The target, a flavohemoprotein from Planctomycetes bacterium Pan216: MANLHESLRNLLLRTDEELAQQFYKIVIAKHPDIGRFFEGVDMRYQAAILTIGLESVIQYFVSRVEFQKRYLIRMGHKHYKLGIPRELFPKFSAVLIEVVKDFHKDDWTAELEHQWNEALHLGIETMFLGYVDELPGN

The starting minibinder: SIIKIARELSEALKSDGEDYDEALEKIIESYKNDKEAKKFLKRLVENVFPDAGMPPDEIKEIVKKI

A model of the two together, with the target as the first chain:
Amino acid sequence: MANLHESLRNLLLRTDEELAQQFYKIVIAKHPDIGRFFEGVDMRYQAAILTIGLESVIQYFVSRVEFQKRYLIRMGHKHYKLGIPRELFPKFSAVLIEVVKDFHKDDWTAELEHQWNEALHLGIETMFLGYVDELPGN
Amino acid sequence: SIIKIARELSEALKSDGEDYDEALEKIIESYKNDKEAKKFLKRLVENVFPDAGMPPDEIKEIVKKI
Repeated sequence: MANLHESLRNLLLRTDEELAQQFYKIVIAKHPDIGRFFEGVDMRYQAAILTIGLESVIQYFVSRVEFQKRYLIRMGHKHYKLGIPRELFPKFSAVLIEVVKDFHKDDWTAELEHQWNEALHLGIETMFLGYVDELPGN
Repeated sequence: SIIKIARELSEALKSDGEDYDEALEKIIESYKNDKEAKKFLKRLVENVFPDAGMPPDEIKEIVKKI
């Protein structure tokens, strides 16, 4: 648990924008079906959005606070309204873990890989709760 | 950097009540003399805070402060 927060915090401090730059470069090249959703997007701005999304996924995995759950559901609903297929999320996640692993180098462990995979899986499943035409009120 | 701004906003969104207000005020103050940082901050608030459940009128008031 504590290692996952430290993993992201140290990674962002060390790499600043490079993490997101490398991630989007690889994901767009490897998955054109993902890449089409980023046409015309300001990728420096998108790096900030990714950062906030990752912080939310990790925070929900660690603490299971209802606020973070609702935030992820609303994030999922936004993706649904944009027409982003569910099938793209595992592809996105796999590239993200590959990039995060590469930046950790020798600091990457089997436990850290397990925690990242579990956190992203929970985050994606929670976002899919928002894959509906209309979100409930409160 | 824009990543630093994003991390600070994410941390503020984790906070409740007065801790949130204090965190947000500190972020706005720290970038008051940085035109480009203010631009990114406004854009992030407008696009992220709806997902946090913030009402549109509150978002507009926050953007006015930036």

The site is mostly helical. On the target, it includes a stretch from R9 to E17, a central surface from D42 to Q59, and a flank from F67 to K78. The binder meets it mainly with helices 1 and 3. All structures and outcomes here are computed: a model's rating of the predicted interface judges each variant, with no experiment behind it.

Each variant is made from, and compared with, the best design so far. Edited residues belong to the binder, and their contact partners to the target.

## Positions 6 and 47

What does A6→N + N47→I do?

The variant is predicted to bind much worse and is dropped. A6 nestled against target A48, T51 and I52, while N47 hydrogen-bonded to Y45 and K78. A polar group may suit that snug patch poorly, and isoleucine has no hydrogen-bonding side chain, but the new complex is too uncertain to show a cause.

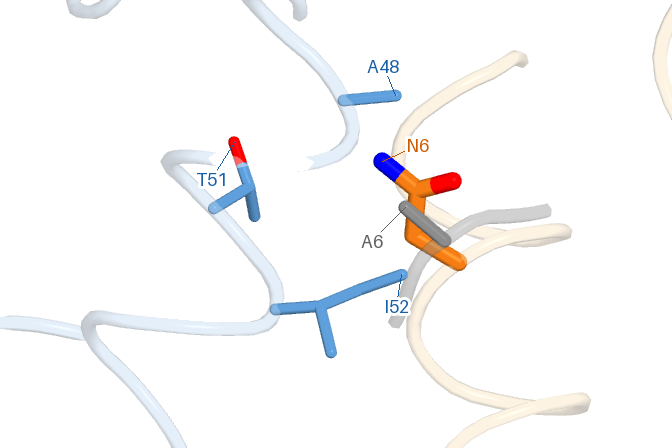
A6→N beside target A48, T51 and I52, with the old side chain gray, the new one orange and target residues blue. In every panel, a dashed line is a polar contact in that particular model; the text goes by what most predictions agree on, which may be fewer bonds.

## Positions 1 and 10

How does S1→M + S10→P fare?

It is computed to be unfavorable. Methionine loses serine's hydrogen bond to target D16. Proline keeps the E55 contact and adds I52, but probably strains helix 1. Binder N47 also loses its hydrogen bonds to the target, and the starting design stays.

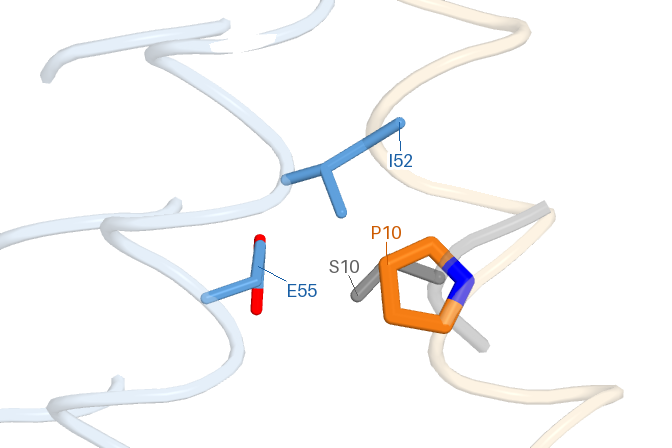
S10→P with target I52 and E55.

## Positions 1 and 53

Would S1→N + G53→R change anything?

Yes, predicted binding is worse, so neither edit is kept. Asparagine preserves the hydrogen bond to target D16, and arginine reaches F67 where glycine only grazed R74. These contacts do not explain the decline.

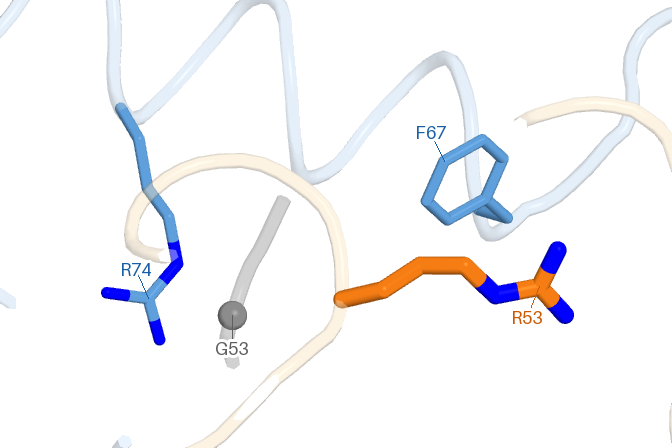
G53→R near target F67 and R74.

## Positions 7, 43 and 48

What follows from R7→Q + R43→I + V48→M?

The set is computed to be unfavorable and is discarded. Q7 hydrogen-bonds to target E55 in place of a salt bridge, and leaves L12 and L13. I43 retains Y45 but cannot pair with D42, while M48 keeps I52 and loses Y71. Both charge pairing and nonpolar contact may matter here.

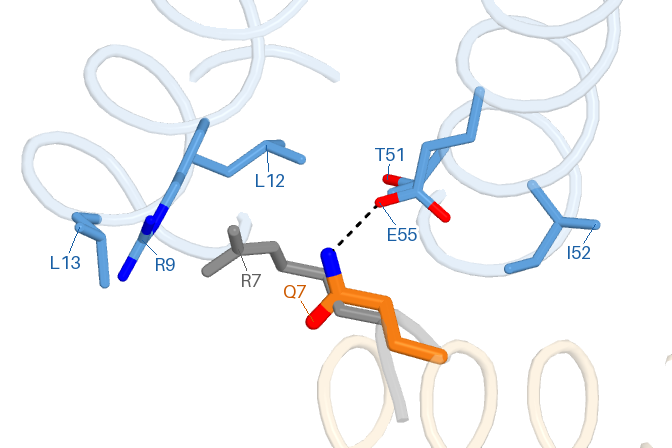
R7→Q with target R9, L12, L13 and E55.

## Positions 2 and 44

Is I2→F + L44→M favorable?

No, it is predicted to bind worse and is set aside. M44 adds target I49 and I52 to leucine's partners, Y45 and A48. However, F2 loses target E17, and binder I3 slips off L12 and D16. The bulky ring may unsettle the start of helix 1.

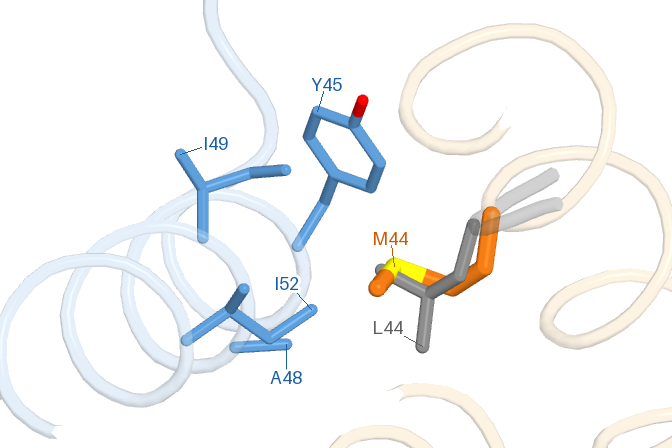
L44→M with target Y45, A48, I49 and I52.

## Positions 6, 14 and 52

What comes of A6→I + K14→R + A52→P?

The variant is predicted to bind far worse and is rejected. I6 loses target I52, R14 keeps the E55 salt bridge but nears positive R9, and P52 moves from F67 to Y71, R74 and M75. The whole binder shifts, losing contacts at its N-terminus, perhaps because the alanine sites have little spare room.

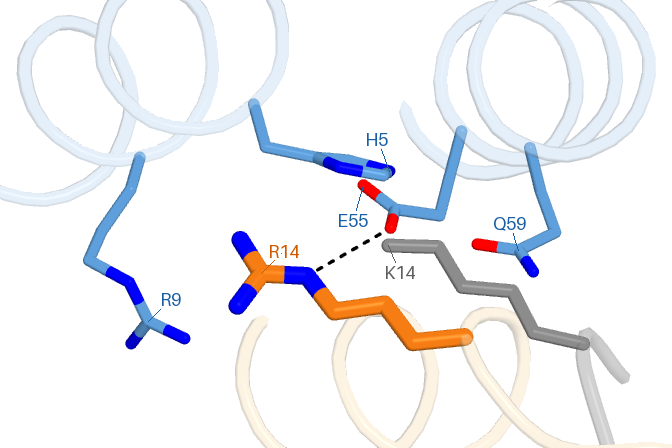
K14→R with target H5, R9, E55 and Q59, the old binder overlaid on the new pose.

## Positions 1 and 14

Does S1→R + K14→H help or hurt?

It is computed to be unfavorable, so the starting design remains. Despite its opposite charge, R1 only brushes target D16, where serine made a hydrogen bond. H14 gains F67 and a hydrogen bond to Q68 but gives up the E55 salt bridge, which may be a poor trade.

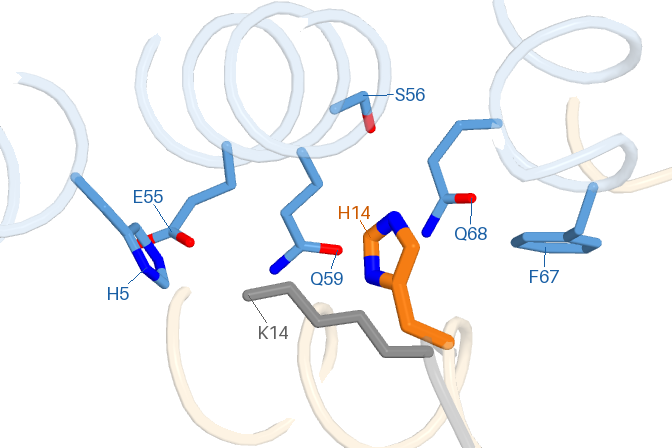
K14→H with target E55, Q59, F67 and Q68.

## Positions 40 and 52

And F40→R + A52→V?

This pair is predicted to bind worse and is dropped. F40 rested against target Y45. Arginine loses that contact and sits near R44, probably causing repulsion. V52 adds Y71 to alanine's F67 contact, but binder V48 loses Y71.

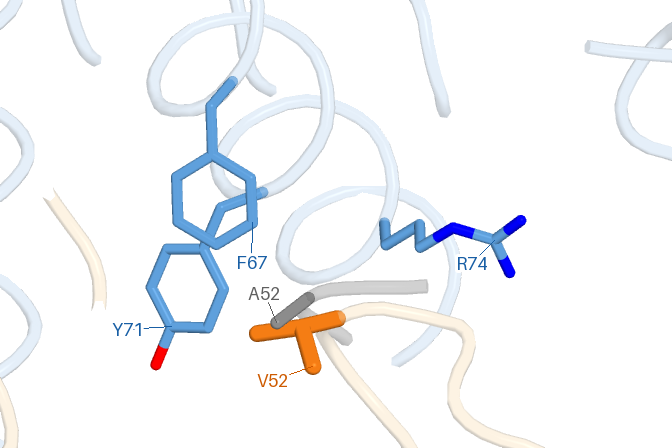
A52→V with target F67, Y71 and R74.

## Positions 7, 13 and 47

Where does R7→M + L13→I + N47→H lead?

The variant is predicted to bind better and becomes the best design so far. M7 gives up the salt bridge to target E55 but keeps L12 and L13, and lies against R9 without a competing positive charge. I13 reaches Y71, where leucine only skimmed F67. H47 preserves asparagine's hydrogen bonds and adds I49. Relieved repulsion and extra nonpolar contact plausibly share the credit.

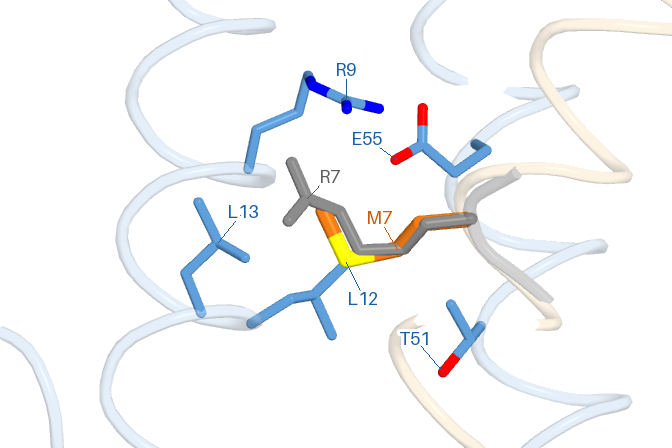
R7→M with target R9, L12, L13 and E55.

## Positions 16 and 40

What is the effect of D16→G + F40→Y?

It is computed to be favorable, and both edits carry forward. Y40 leaves target A48 but keeps Y45, and its hydroxyl bonds to D42. Glycine gives up the R70 salt bridge and most contact with F67. Elsewhere, binder L9 meets target I52 and binder E36 pairs with R44. These gains may outweigh the losses, though neither edit is tested alone.

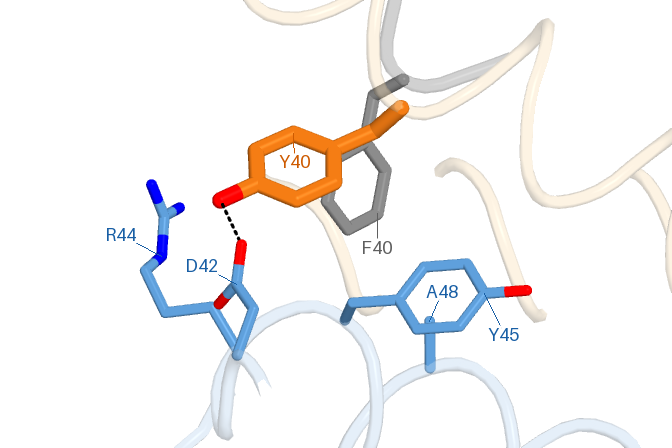
F40→Y with target D42, R44, Y45 and A48.

## Positions 2, 40 and 52

How does I2→V + Y40→F + A52→I compare?

It is predicted to bind much worse and is not kept. The shorter V2 loses target A48, and F40 has no hydroxyl for D42. I52 adds F67 to alanine's Y71 contact, but binder L9, I13 and E36 lose their partners, suggesting a poorer overall fit.

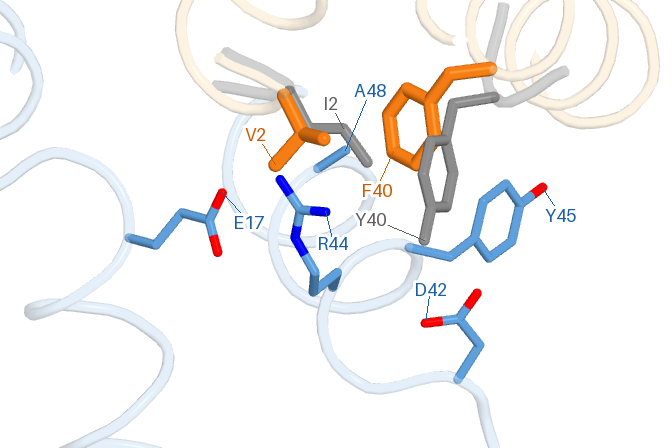
Y40→F + I2→V with target E17, D42, R44, Y45 and A48.

## Positions 14 and 17

What happens with K14→A + G17→E?

Predicted binding is better, making this the best design so far. K14 had by now only its contact with target Q59, so alanine may sacrifice little. Binder E17 lies against F67, which glycine hardly reached, and binder E11 gains contact with R9. The added acid may also suit this flank, which carries target R70.

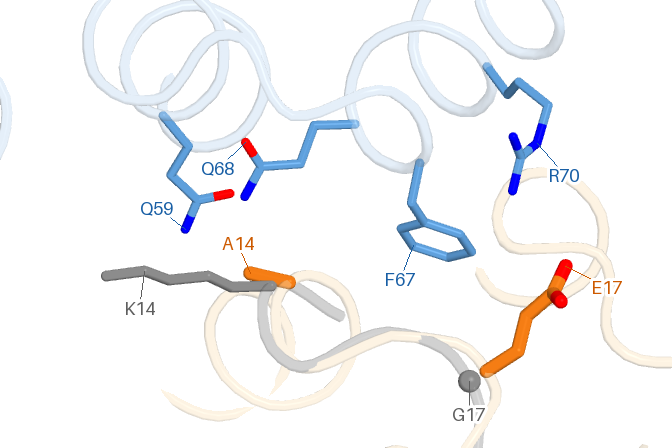
K14→A + G17→E with target Q59, F67, Q68 and R70.

## Positions 1, 7 and 13

What does S1→A + M7→R + I13→Y bring?

The combination is computed to be strongly unfavorable and is dropped. Alanine cannot make serine's hydrogen bond to target D16, and R7 again puts positive charge beside R9. Y13 swaps Y71 for F67, possibly displacing binder E17, which loses that ring.

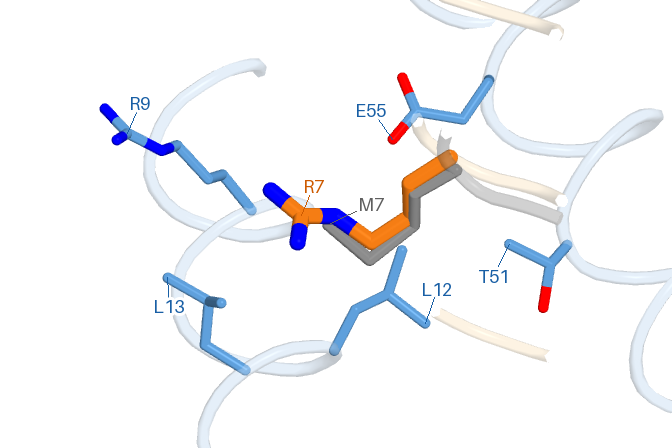
M7→R with target R9, L12, L13 and E55.

## Positions 4, 43 and 52

Is K4→W + R43→V + A52→Y a gain or a loss?

A large loss in predicted binding, so it is discarded. W4 reaches target L13 where lysine had no stable partner, but binder M7 loses that leucine. V43 keeps Y45 and forfeits the D42 salt bridge. Y52 adds F67 and hydrogen bonds to S56 and Q68, yet binder L9 leaves target I52. The large rings may make contacts at the expense of existing ones.

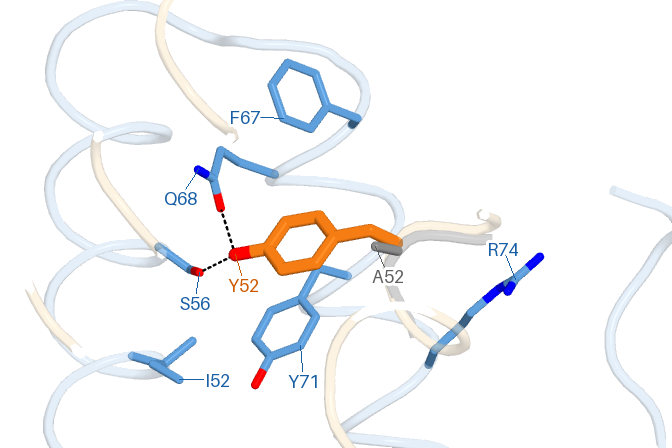
A52→Y with target S56, F67, Q68 and Y71.

## Positions 1, 3 and 44

What about S1→E + I3→L + L44→I?

This variant is predicted to bind far worse and is rejected. E1 loses the hydrogen bond to target D16, whose charge it shares. L3 lets go of L12, while I44 keeps the same partners. Binder M7, L9 and E11 also lose contacts, so helix 1 probably sits less well.

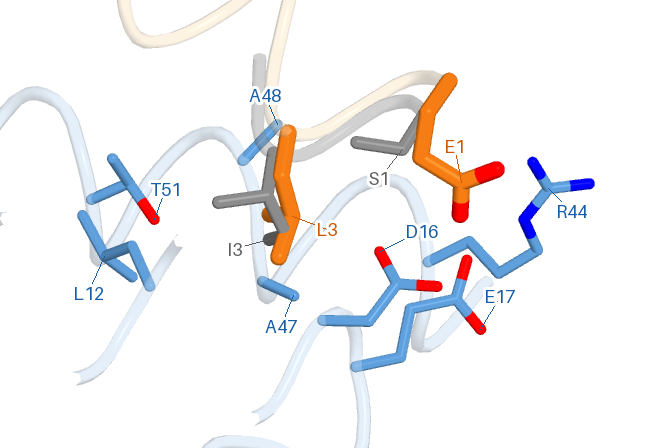
I3→L + S1→E with target L12, D16, E17 and A47.

## Positions 17, 40 and 51

How does E17→K + Y40→F + D51→Q turn out?

It is computed to be highly unfavorable and is not adopted. K17 nearly leaves target F67, and F40 loses the D42 hydrogen bond. Q51 hydrogen-bonds to Y71 but gives up the K78 salt bridge. Removing acids near a flank bearing R70, R74 and K78 may contribute.

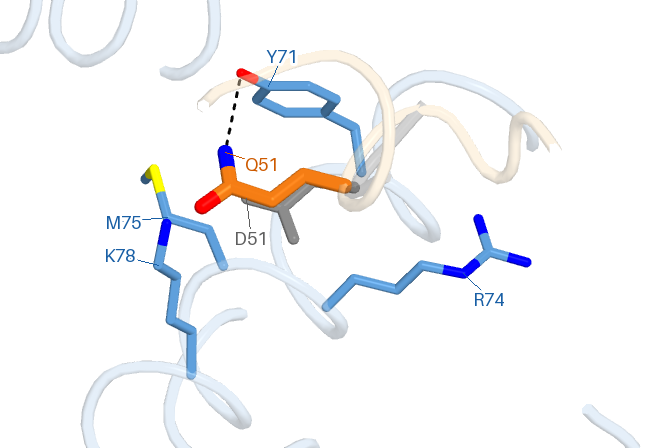
D51→Q with target Y71, R74, M75 and K78.

## The best design

The best design overall carries R7→M + L13→I + K14→A + D16→G + G17→E + F40→Y + N47→H. It is predicted to bind far better than the start, with a confidently modelled interface.

Its sequence: SIIKIAMELSEAIASGEEDYDEALEKIIESYKNDKEAKKYLKRLVEHVFPDAGMPPDEIKEIVKKI

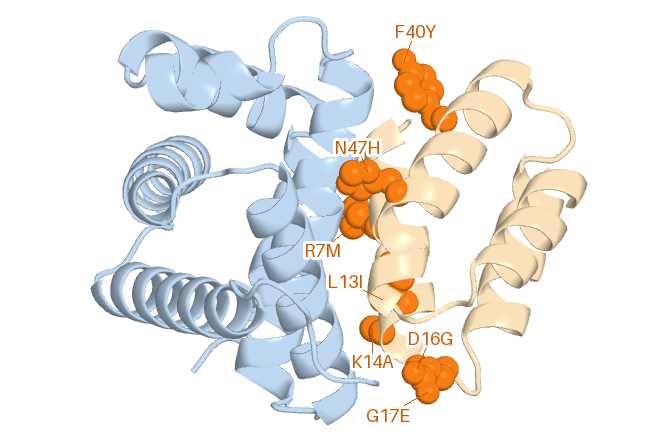
The final complex, with the target pale blue, the binder pale orange and side chains changed from the start as orange spheres.

## What this target wants

Every variant combines edits, so preferences at single positions are inferences.

On helix 1, the predictions favor serine at 1 for target D16, isoleucines at 2 and 3, and a small alanine at 6 against A48, T51 and I52. Position 7 suits an uncharged, nonpolar side chain beside target R9, L12 and L13. Binder L9 against target I52 and binder I13 against Y71 extend the nonpolar contact.

On helix 3, they favor Y40 and R43, each touching target Y45 while making a polar bond to D42. Binder L44, H47 and V48 cover the nonpolar center, with H47 also bonding to K78. Acids suit the edges: binder E11 by target R9, E17 by F67, E36 by R44 and D51 by K78.

The predictions argue against positive charge beside target R9 or R44, proline within the binding helices, and anything larger than alanine at 6 or 52. Extra contacts alone are no guide, since several variants add them and are still predicted to bind worse.